User: The target is the protease inhibitor Inh from Wenxinia saemankumensis, and the binder is a nanobody.

Target sequence: MIVPPEPVELEAGLPFMGSWDCDGMARMTFRPDGYDQGGVVLTYAQLEEIVPGRMWGIVMTDGYVVTVEADGSDWLTWHSPQSGDTFRCRRIEEG

Starting nanobody: EVQLVESGGGLVQAGGSLRLSCVASGISISSSLMAWYRQPPGNERDWVATIIGSFTTYADSVKGRFTVSRDNAKNTLYLQMNSLEPEDTATYYCWDLADKIWGQGTLVTVSS

Predicted starting complex, target first:
């Protein structure tokens, strides 16, 4: 039996934290303790900084990978290697 | 200049094995997200496998048969393909997230 990786928390100050409106597709929310993709909640297994201060790969405990490009502005580029989808996202205020 | 060069493709009998290489130059692959994709003749490019850090993940169609790895000292990404089937016939490409670049591809043909 393969044991899923133990979840980790990410730092709250990372530039991609918060809620994002991704080109009208879905709301993506990154919190320190988990990622919500359009109502589907996932936990983090691993964070890799790909380009310092600008680009990360985020591995979820179920093996799903999301990449984000963010610099602290109101914009984020979201990408899935698996699907090939790329979205340009605008920060939204969590209510 | 930044380049990715795939090699190791060729003709192989069903049930056989091949190891593909993707040699990177001008960048280090150790910190990047790297992936293998394949494009069957006349079809769209499909995702095969991803490696990030030490984590690897695979498309269901290749799980258990293909293994991705990297050798940081040689700046090379590998795809070990075992138990090859005719449906694995495709041009295989490596991809690097950090620089958003593709290699030129290497053709794998699996005959019955």
């Amino acid at each position: 039996m393969i044991v899923p990786p133990e979840p980790v928390e990410l730092e709250a100050g990372l530039p991609f934290m918060g809620s994002w409106d991704c080109d009208g597709m879905a709301r993506m929310t990154f919190r320190p303790d988990g990622y919500d993709q359009g109502g589907v909640v996932l936990t983090y297994a691993q964070l890799e900084e790909i380009v310092p201060g600008r680009m990360w790969g985020i591995v979820m405990t179920d093996g799903y990978v999301v990449t984000v490009e963010a610099d602290g502005s109101d914009w984020l580029t979201w990408h899935s290697p698996q699907s090939g989808d790329t979205f340009r996202c605008r920060r939204i205020e969590e209510g | 200049e930044v380049q990715l060069v795939e090699s190791g493709g060729g003709l192989v009998q069903a049930g056989g094995s091949l190891r593909l290489s993707c040699v990177a130059s001008g960048i280090s692959i150790s910190s990047s997200l790297m992936a293998w994709y394949r494009q069957p003749p006349g079809n769209e490019r499909d995702w095969v496998a991803t490696i990030i850090g030490s984590f690897t993940t695979y498309a269901d169609s290749v799980k258990g048969r293909f293994t991705v790895s990297r050798d940081n000292a040689k700046n090379t990404l590998y795809l070990q393909m075992n138990s090859l089937e005719p449906e694995d016939t495709a041009t295989y490409y490596c991809w690097d997230l950090a620089d958003k670049i593709w290699g030129q591809g290497t053709l794998v043909t699996v005959s019955s």

Where does the nanobody sit?

Reply: It covers several strands and a neighbouring loop, where hydrophobic side chains lie among glutamates. Structures and binding outcomes alike are predicted from a modelled interface, not measured. Numbering is sequential along each chain and follows no antibody scheme.

The binder's L33, Y37 and W47 gather around the target's loop at P81. In CDR2, I52 rests against target E48 and G57, and F55 against V59 and G63. In CDR3, L97 meets target M55 and T67, while K100 forms a salt bridge with E69.

User: The first step is L33F, in CDR1, where the leucine lies against target P81. What happens?

Reply: Predicted binding is weaker than for the starting design. The variant cannot be placed reliably on the target, so its contacts are unknown. A rigid aromatic ring may be too bulky for the space that leucine fills.

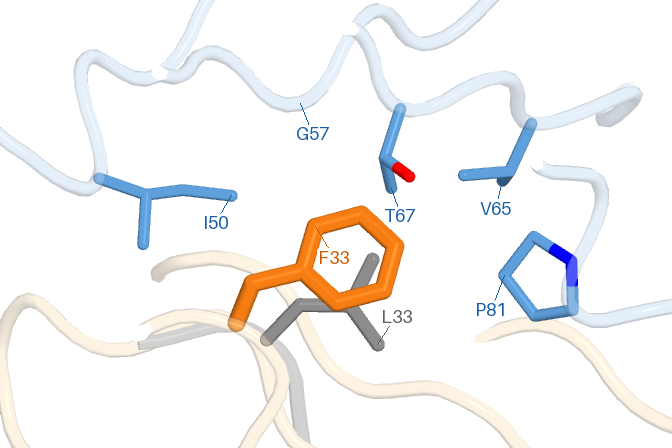
L33F is shown with the old side chain in gray, the new one in orange, and target residues including I50, T67 and P81 in blue. These views use one predicted model apiece and draw its polar contacts as dashes; the description keeps to bonds found in a majority of the models.

User: Binder S31, also in CDR1, only grazes target E49 and I50. What does S31K do?

Reply: This variant is expected to be a stronger binder, and it becomes the best design so far. The lysine touches the same residues just as lightly, while binder I52 gains a contact with target I50. A positive charge near E49 plausibly helps, although no salt bridge appears.

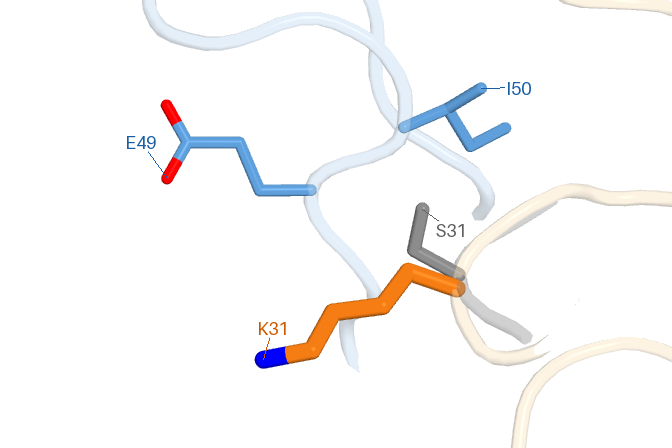
S31K is shown beside target E49 and I50.

User: With K31 carried forward, binder F55 lies against target V59, G63 and V65. How does F55M fare?

Reply: It is predicted to bind far more weakly, so F55 stays. No dependable bound arrangement emerges. Methionine is hydrophobic too, but its flexible chain probably cannot cover the two valines as a flat ring does.

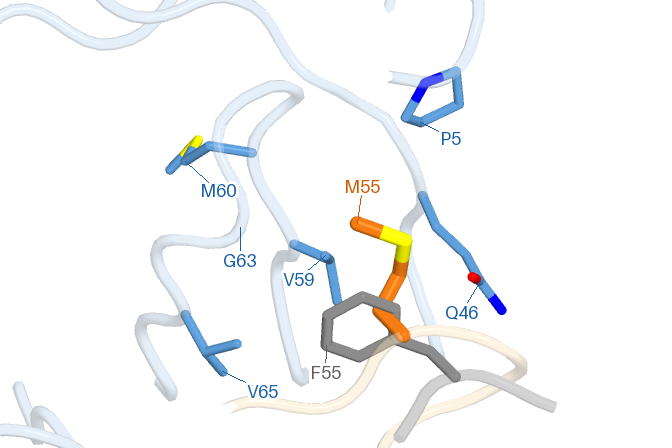
F55M is shown with target residues including V59, G63 and V65.

User: What about G53N in CDR2, where the glycine brushes target Q46 and E48?

Reply: Predicted binding is about the same, and the mutation is not kept. The asparagine lies against target E48 and hydrogen bonds to it. That bond may only repay the cost of taking both polar groups away from water.

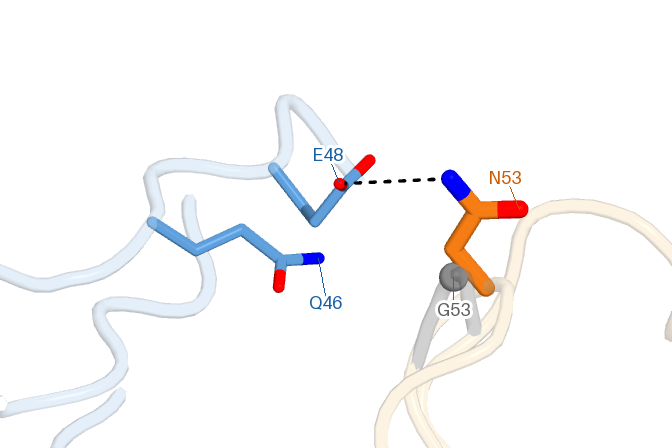
G53N is shown near target Q46 and E48.

User: F55A trims away the binder's ring that covers target V59, G63 and V65. What follows?

Reply: The result is a much poorer predicted binder and is set aside. Its position on the target is uncertain. Alanine's lone methyl group would likely leave most of this hydrophobic patch uncovered.

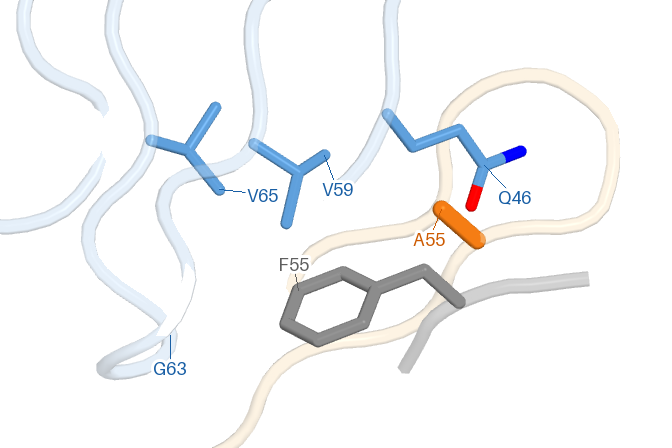
F55A is shown with target Q46, V59, G63 and V65.

User: In CDR3, L97 contacts target M55 and T67. What is the effect of L97E?

Reply: It is expected to enhance affinity greatly, making S31K/L97E the best design so far. The glutamate fits against target I50, T67 and H79 and forms a hydrogen bond with T67. Its advantage may be that its carbon stem still packs while its carboxylate accepts a bond that leucine cannot.

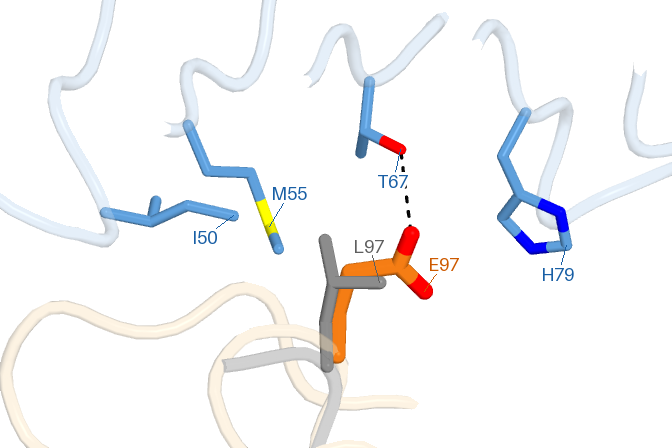
L97E is shown among target I50, M55, T67 and H79.

User: On that design, L33K replaces the binder's leucine next to target P81. How does it compare?

Reply: Predicted binding is much weaker, and L33 remains. The modelled complex is too uncertain to show contacts. Burying a charge in a largely nonpolar spot is a likely cost.

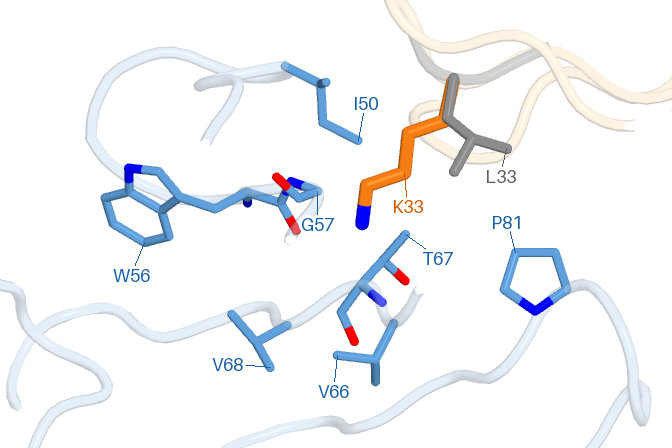
L33K is overlaid on the earlier design's pose, with target residues including I50, G57, T67 and P81.

User: Binder S32, in CDR1, makes only faint contact with target I50. What comes of S32P?

Reply: This mutation is expected to reduce affinity sharply and is dropped. The proline presses against target E49 and I50, binder L33 and A98 gain contacts with I50, and binder I52 reaches V59. However, L33 leaves target P81, and the hydrogen bonds from binder Y37 to the P81 backbone and from E97 to T67 disappear. Proline may reshape CDR1 and shift the binder, trading valuable contacts for less useful ones.

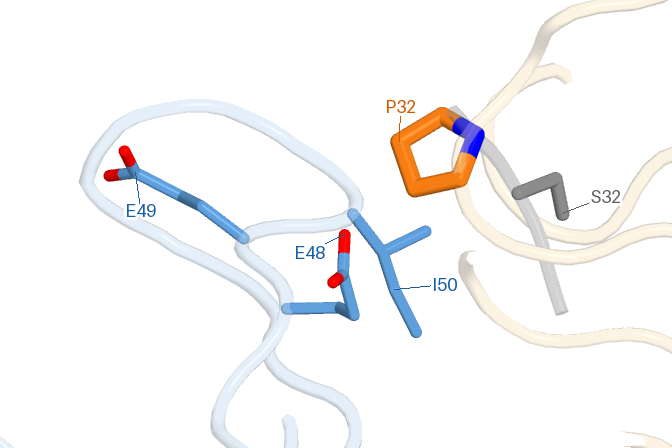
S32P is shown beside target E48, E49 and I50.

User: G53K puts a lysine where the binder's glycine skims target Q46 and E48. What is predicted?

Reply: Expected affinity hardly changes, so G53 stays. The lysine leans on target E48 without forming a salt bridge. Water may screen the opposite charges enough that their proximity adds little.

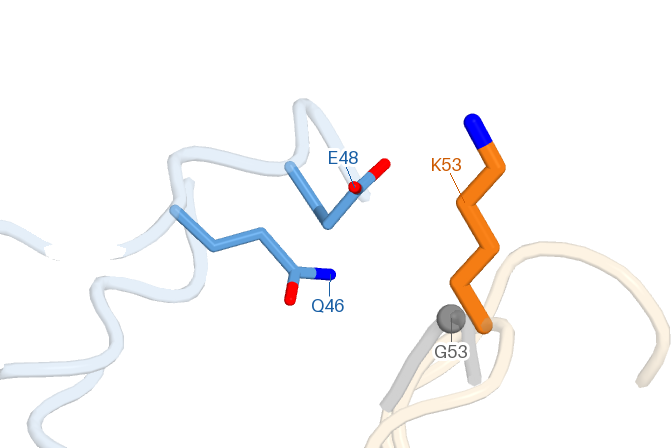
G53K is shown near target Q46 and E48.

User: And S32H, at the binder's serine that lightly touches target I50?

Reply: It is a poorer predicted binder than the best design so far. The histidine also just grazes I50, while binder E97 loses its packing against that residue. The larger side chain may disturb how CDR3 sits nearby.

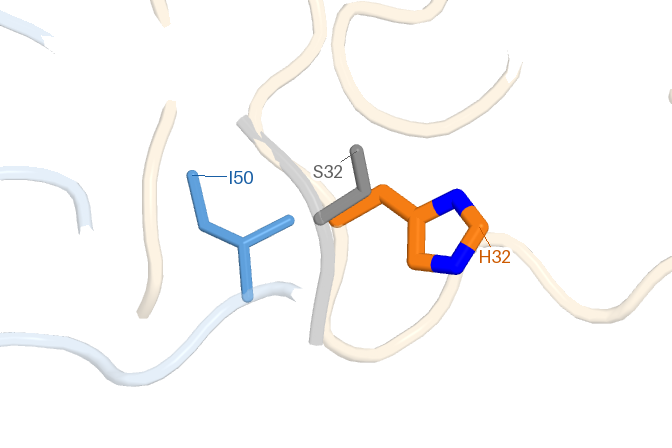
S32H is shown with target I50.

User: F55Y adds a hydroxyl to the binder's ring over target V59, G63 and V65. How does that step go?

Reply: The two are predicted to bind about equally well, and phenylalanine is retained. Tyrosine keeps the contacts with both valines and hydrogen bonds to the G63 backbone. Taken with methionine and alanine, this suggests that the aromatic ring is what matters here.

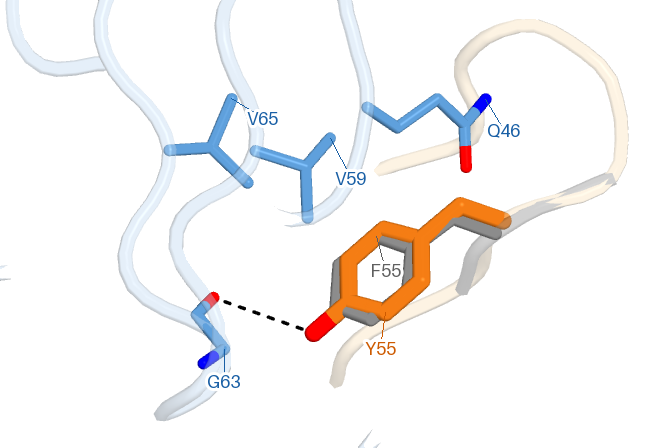
F55Y is shown with target Q46, V59, G63 and V65.

User: Binder E97 contacts target I50, T67 and H79, with a hydrogen bond to T67. What does E97H do?

Reply: The variant is expected to be a far weaker binder, so E97 stays. It has no trustworthy placement on the target. Histidine is polar, but its ring probably cannot reproduce the reach and bonding geometry of glutamate.

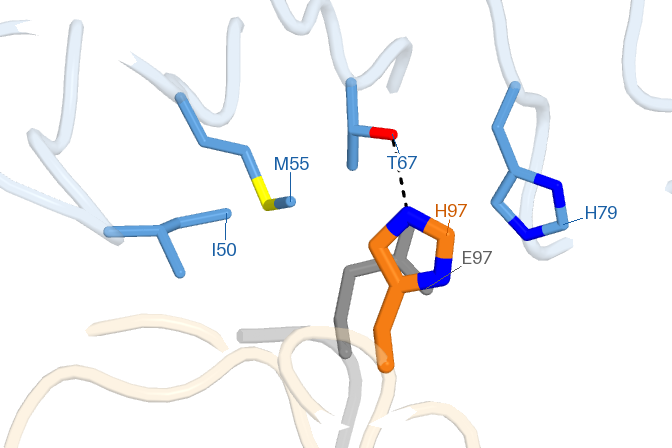
E97H is shown among target I50, M55, T67 and H79.

User: S32L places a hydrophobic side chain where the binder's serine brushes target I50. What is the outcome?

Reply: Predicted binding is far weaker, and serine is kept. The leucine still scarcely reaches I50, and binder E97 gains a hydrogen bond to target H79, so the contacts do not explain the loss. Since proline and histidine also fare poorly, the loop may need a small, adaptable residue here.

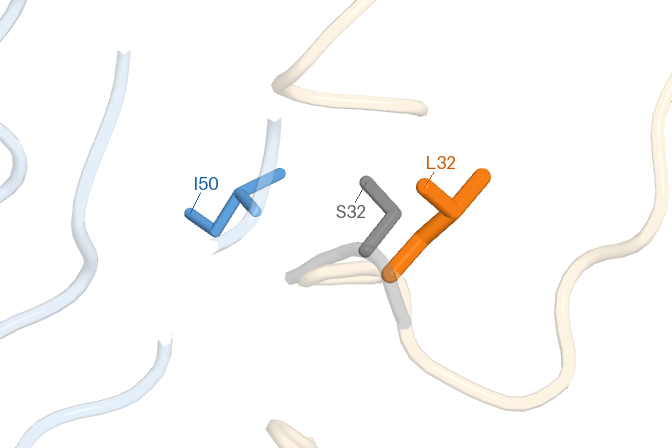
S32L is shown with target I50.

User: In CDR2, S54 has a glancing contact with target Q46. What about S54Y?

Reply: Modelled affinity is essentially unchanged, and the mutation is not adopted. Tyrosine touches Q46 just as lightly, which suggests that its ring points mostly into solvent.

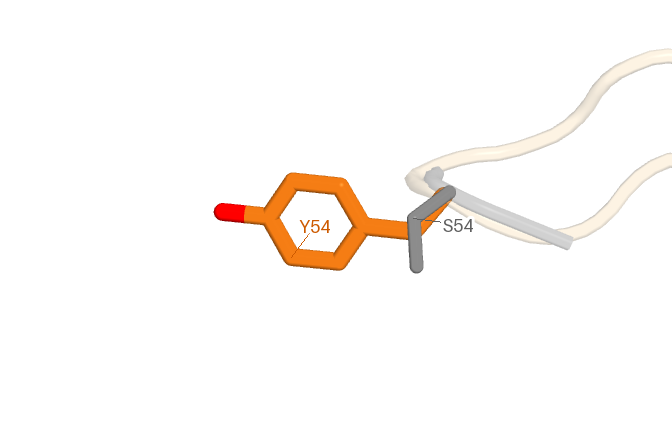
S54Y is shown with no target residue close enough to be drawn.

User: Binder K31 sits at the fringe of target E49 and I50. How does K31Y compare?

Reply: It is predicted to bind much more weakly, so K31 remains. Tyrosine makes the same marginal contacts, but binder E97 no longer rests against target I50. Losing the positive charge near E49 may contribute, as may a small shift caused by the ring.

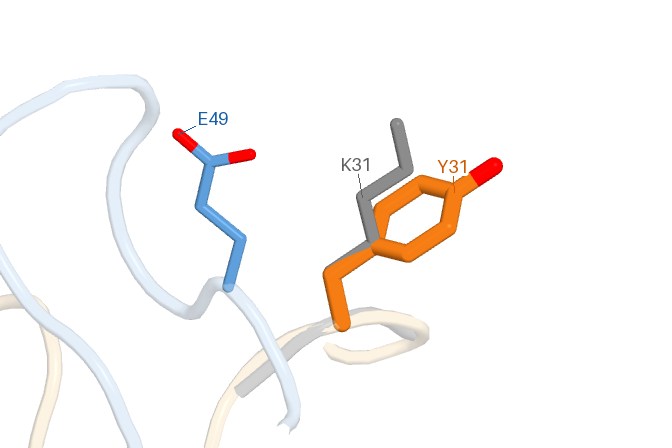
K31Y is shown beside target E49.

User: T57V swaps a hydroxyl for a methyl in CDR2, where the threonine just reaches target G63 and V65. What changes?

Reply: Predicted binding stays about level, and T57 is kept. Valine has the same slight contacts, so it is probably too far from the patch for its extra hydrophobicity to count.

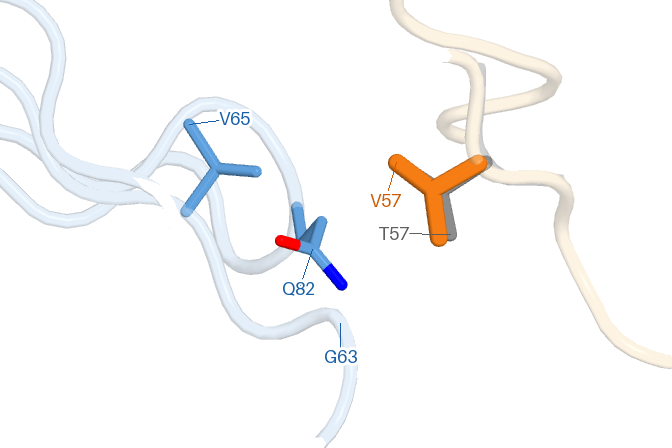
T57V is shown with target G63, V65 and Q82.

User: In the best design so far, K100 of CDR3 only skims target M55 and E69. What does K100H give?

Reply: It is a comparable predicted binder and is not carried forward. Histidine skims the same pair, and binder E97 picks up a hydrogen bond to target H79. The starting design's salt bridge to E69 is already absent, so there may be little to lose by replacing the lysine.

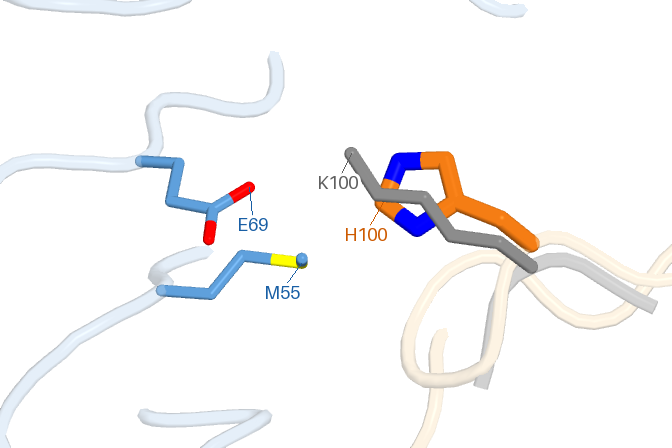
K100H is shown near target M55 and E69.

User: What happens with S54K, at the binder's serine that grazes target Q46?

Reply: No appreciable change in affinity is expected, and S54 stays. The lysine makes no consistent contact with the target. As with tyrosine, the side chain probably faces away from the interface.

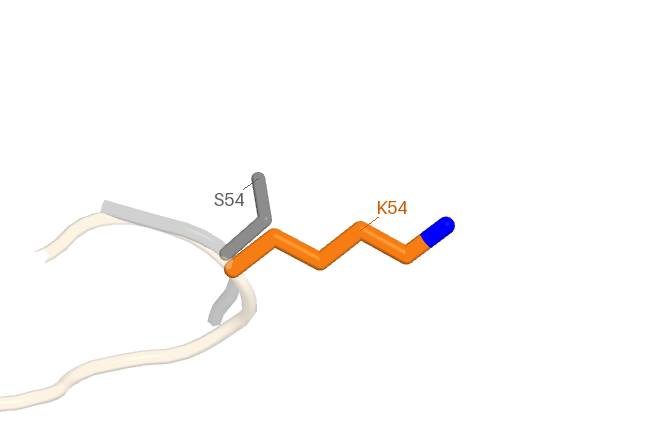
S54K is shown without target residues, as none lies near enough to be drawn.

User: Which design is best overall?

Reply: It is S31K/L97E, which is predicted to bind far more tightly than the starting nanobody and has a confidently modelled interface. Each mutation improves the prediction in its own step, with L97E giving the larger gain.

Final nanobody: EVQLVESGGGLVQAGGSLRLSCVASGISISKSLMAWYRQPPGNERDWVATIIGSFTTYADSVKGRFTVSRDNAKNTLYLQMNSLEPEDTATYYCWDEADKIWGQGTLVTVSS

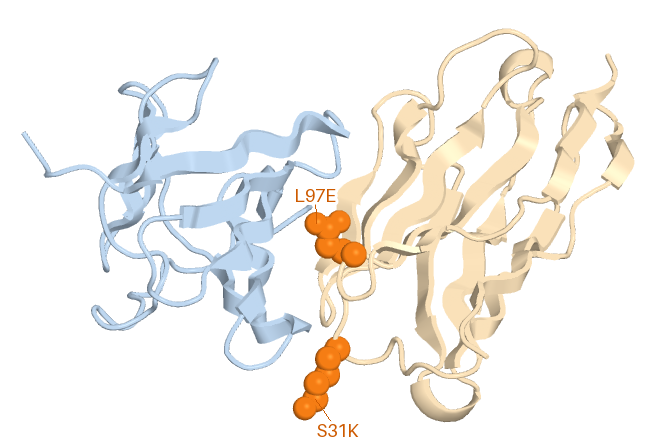
The whole final complex is shown with the target in pale blue, the binder in pale orange, and the S31K/L97E side chains as orange spheres.

User: What does this target want from a binder?

Reply: The predictions favor a binder that holds both the strands and the P81 loop. On the strands, they favor glutamate at binder position 97, lying against target I50, T67 and H79 and hydrogen bonding to T67. They also favor an aromatic ring at position 55, either phenylalanine or tyrosine, over target V59 and V65. At the loop, binder position 33 does best as leucine against P81. Binder Y37 and W47 also hold that loop, and I52 meets target E48 and G57, though no mutation tests these three.

At the binder's rim, the predictions favor lysine at 31 and serine at 32, even though both make only light contact. The substitutions tried at 53, 54, 57 and 100 make little difference, and an extra hydrogen bond alone does not ensure stronger predicted binding.

The changes to avoid in the binder are removing the ring at 55, phenylalanine or lysine at 33, histidine at 97, tyrosine at 31, and proline or bulky side chains at 32.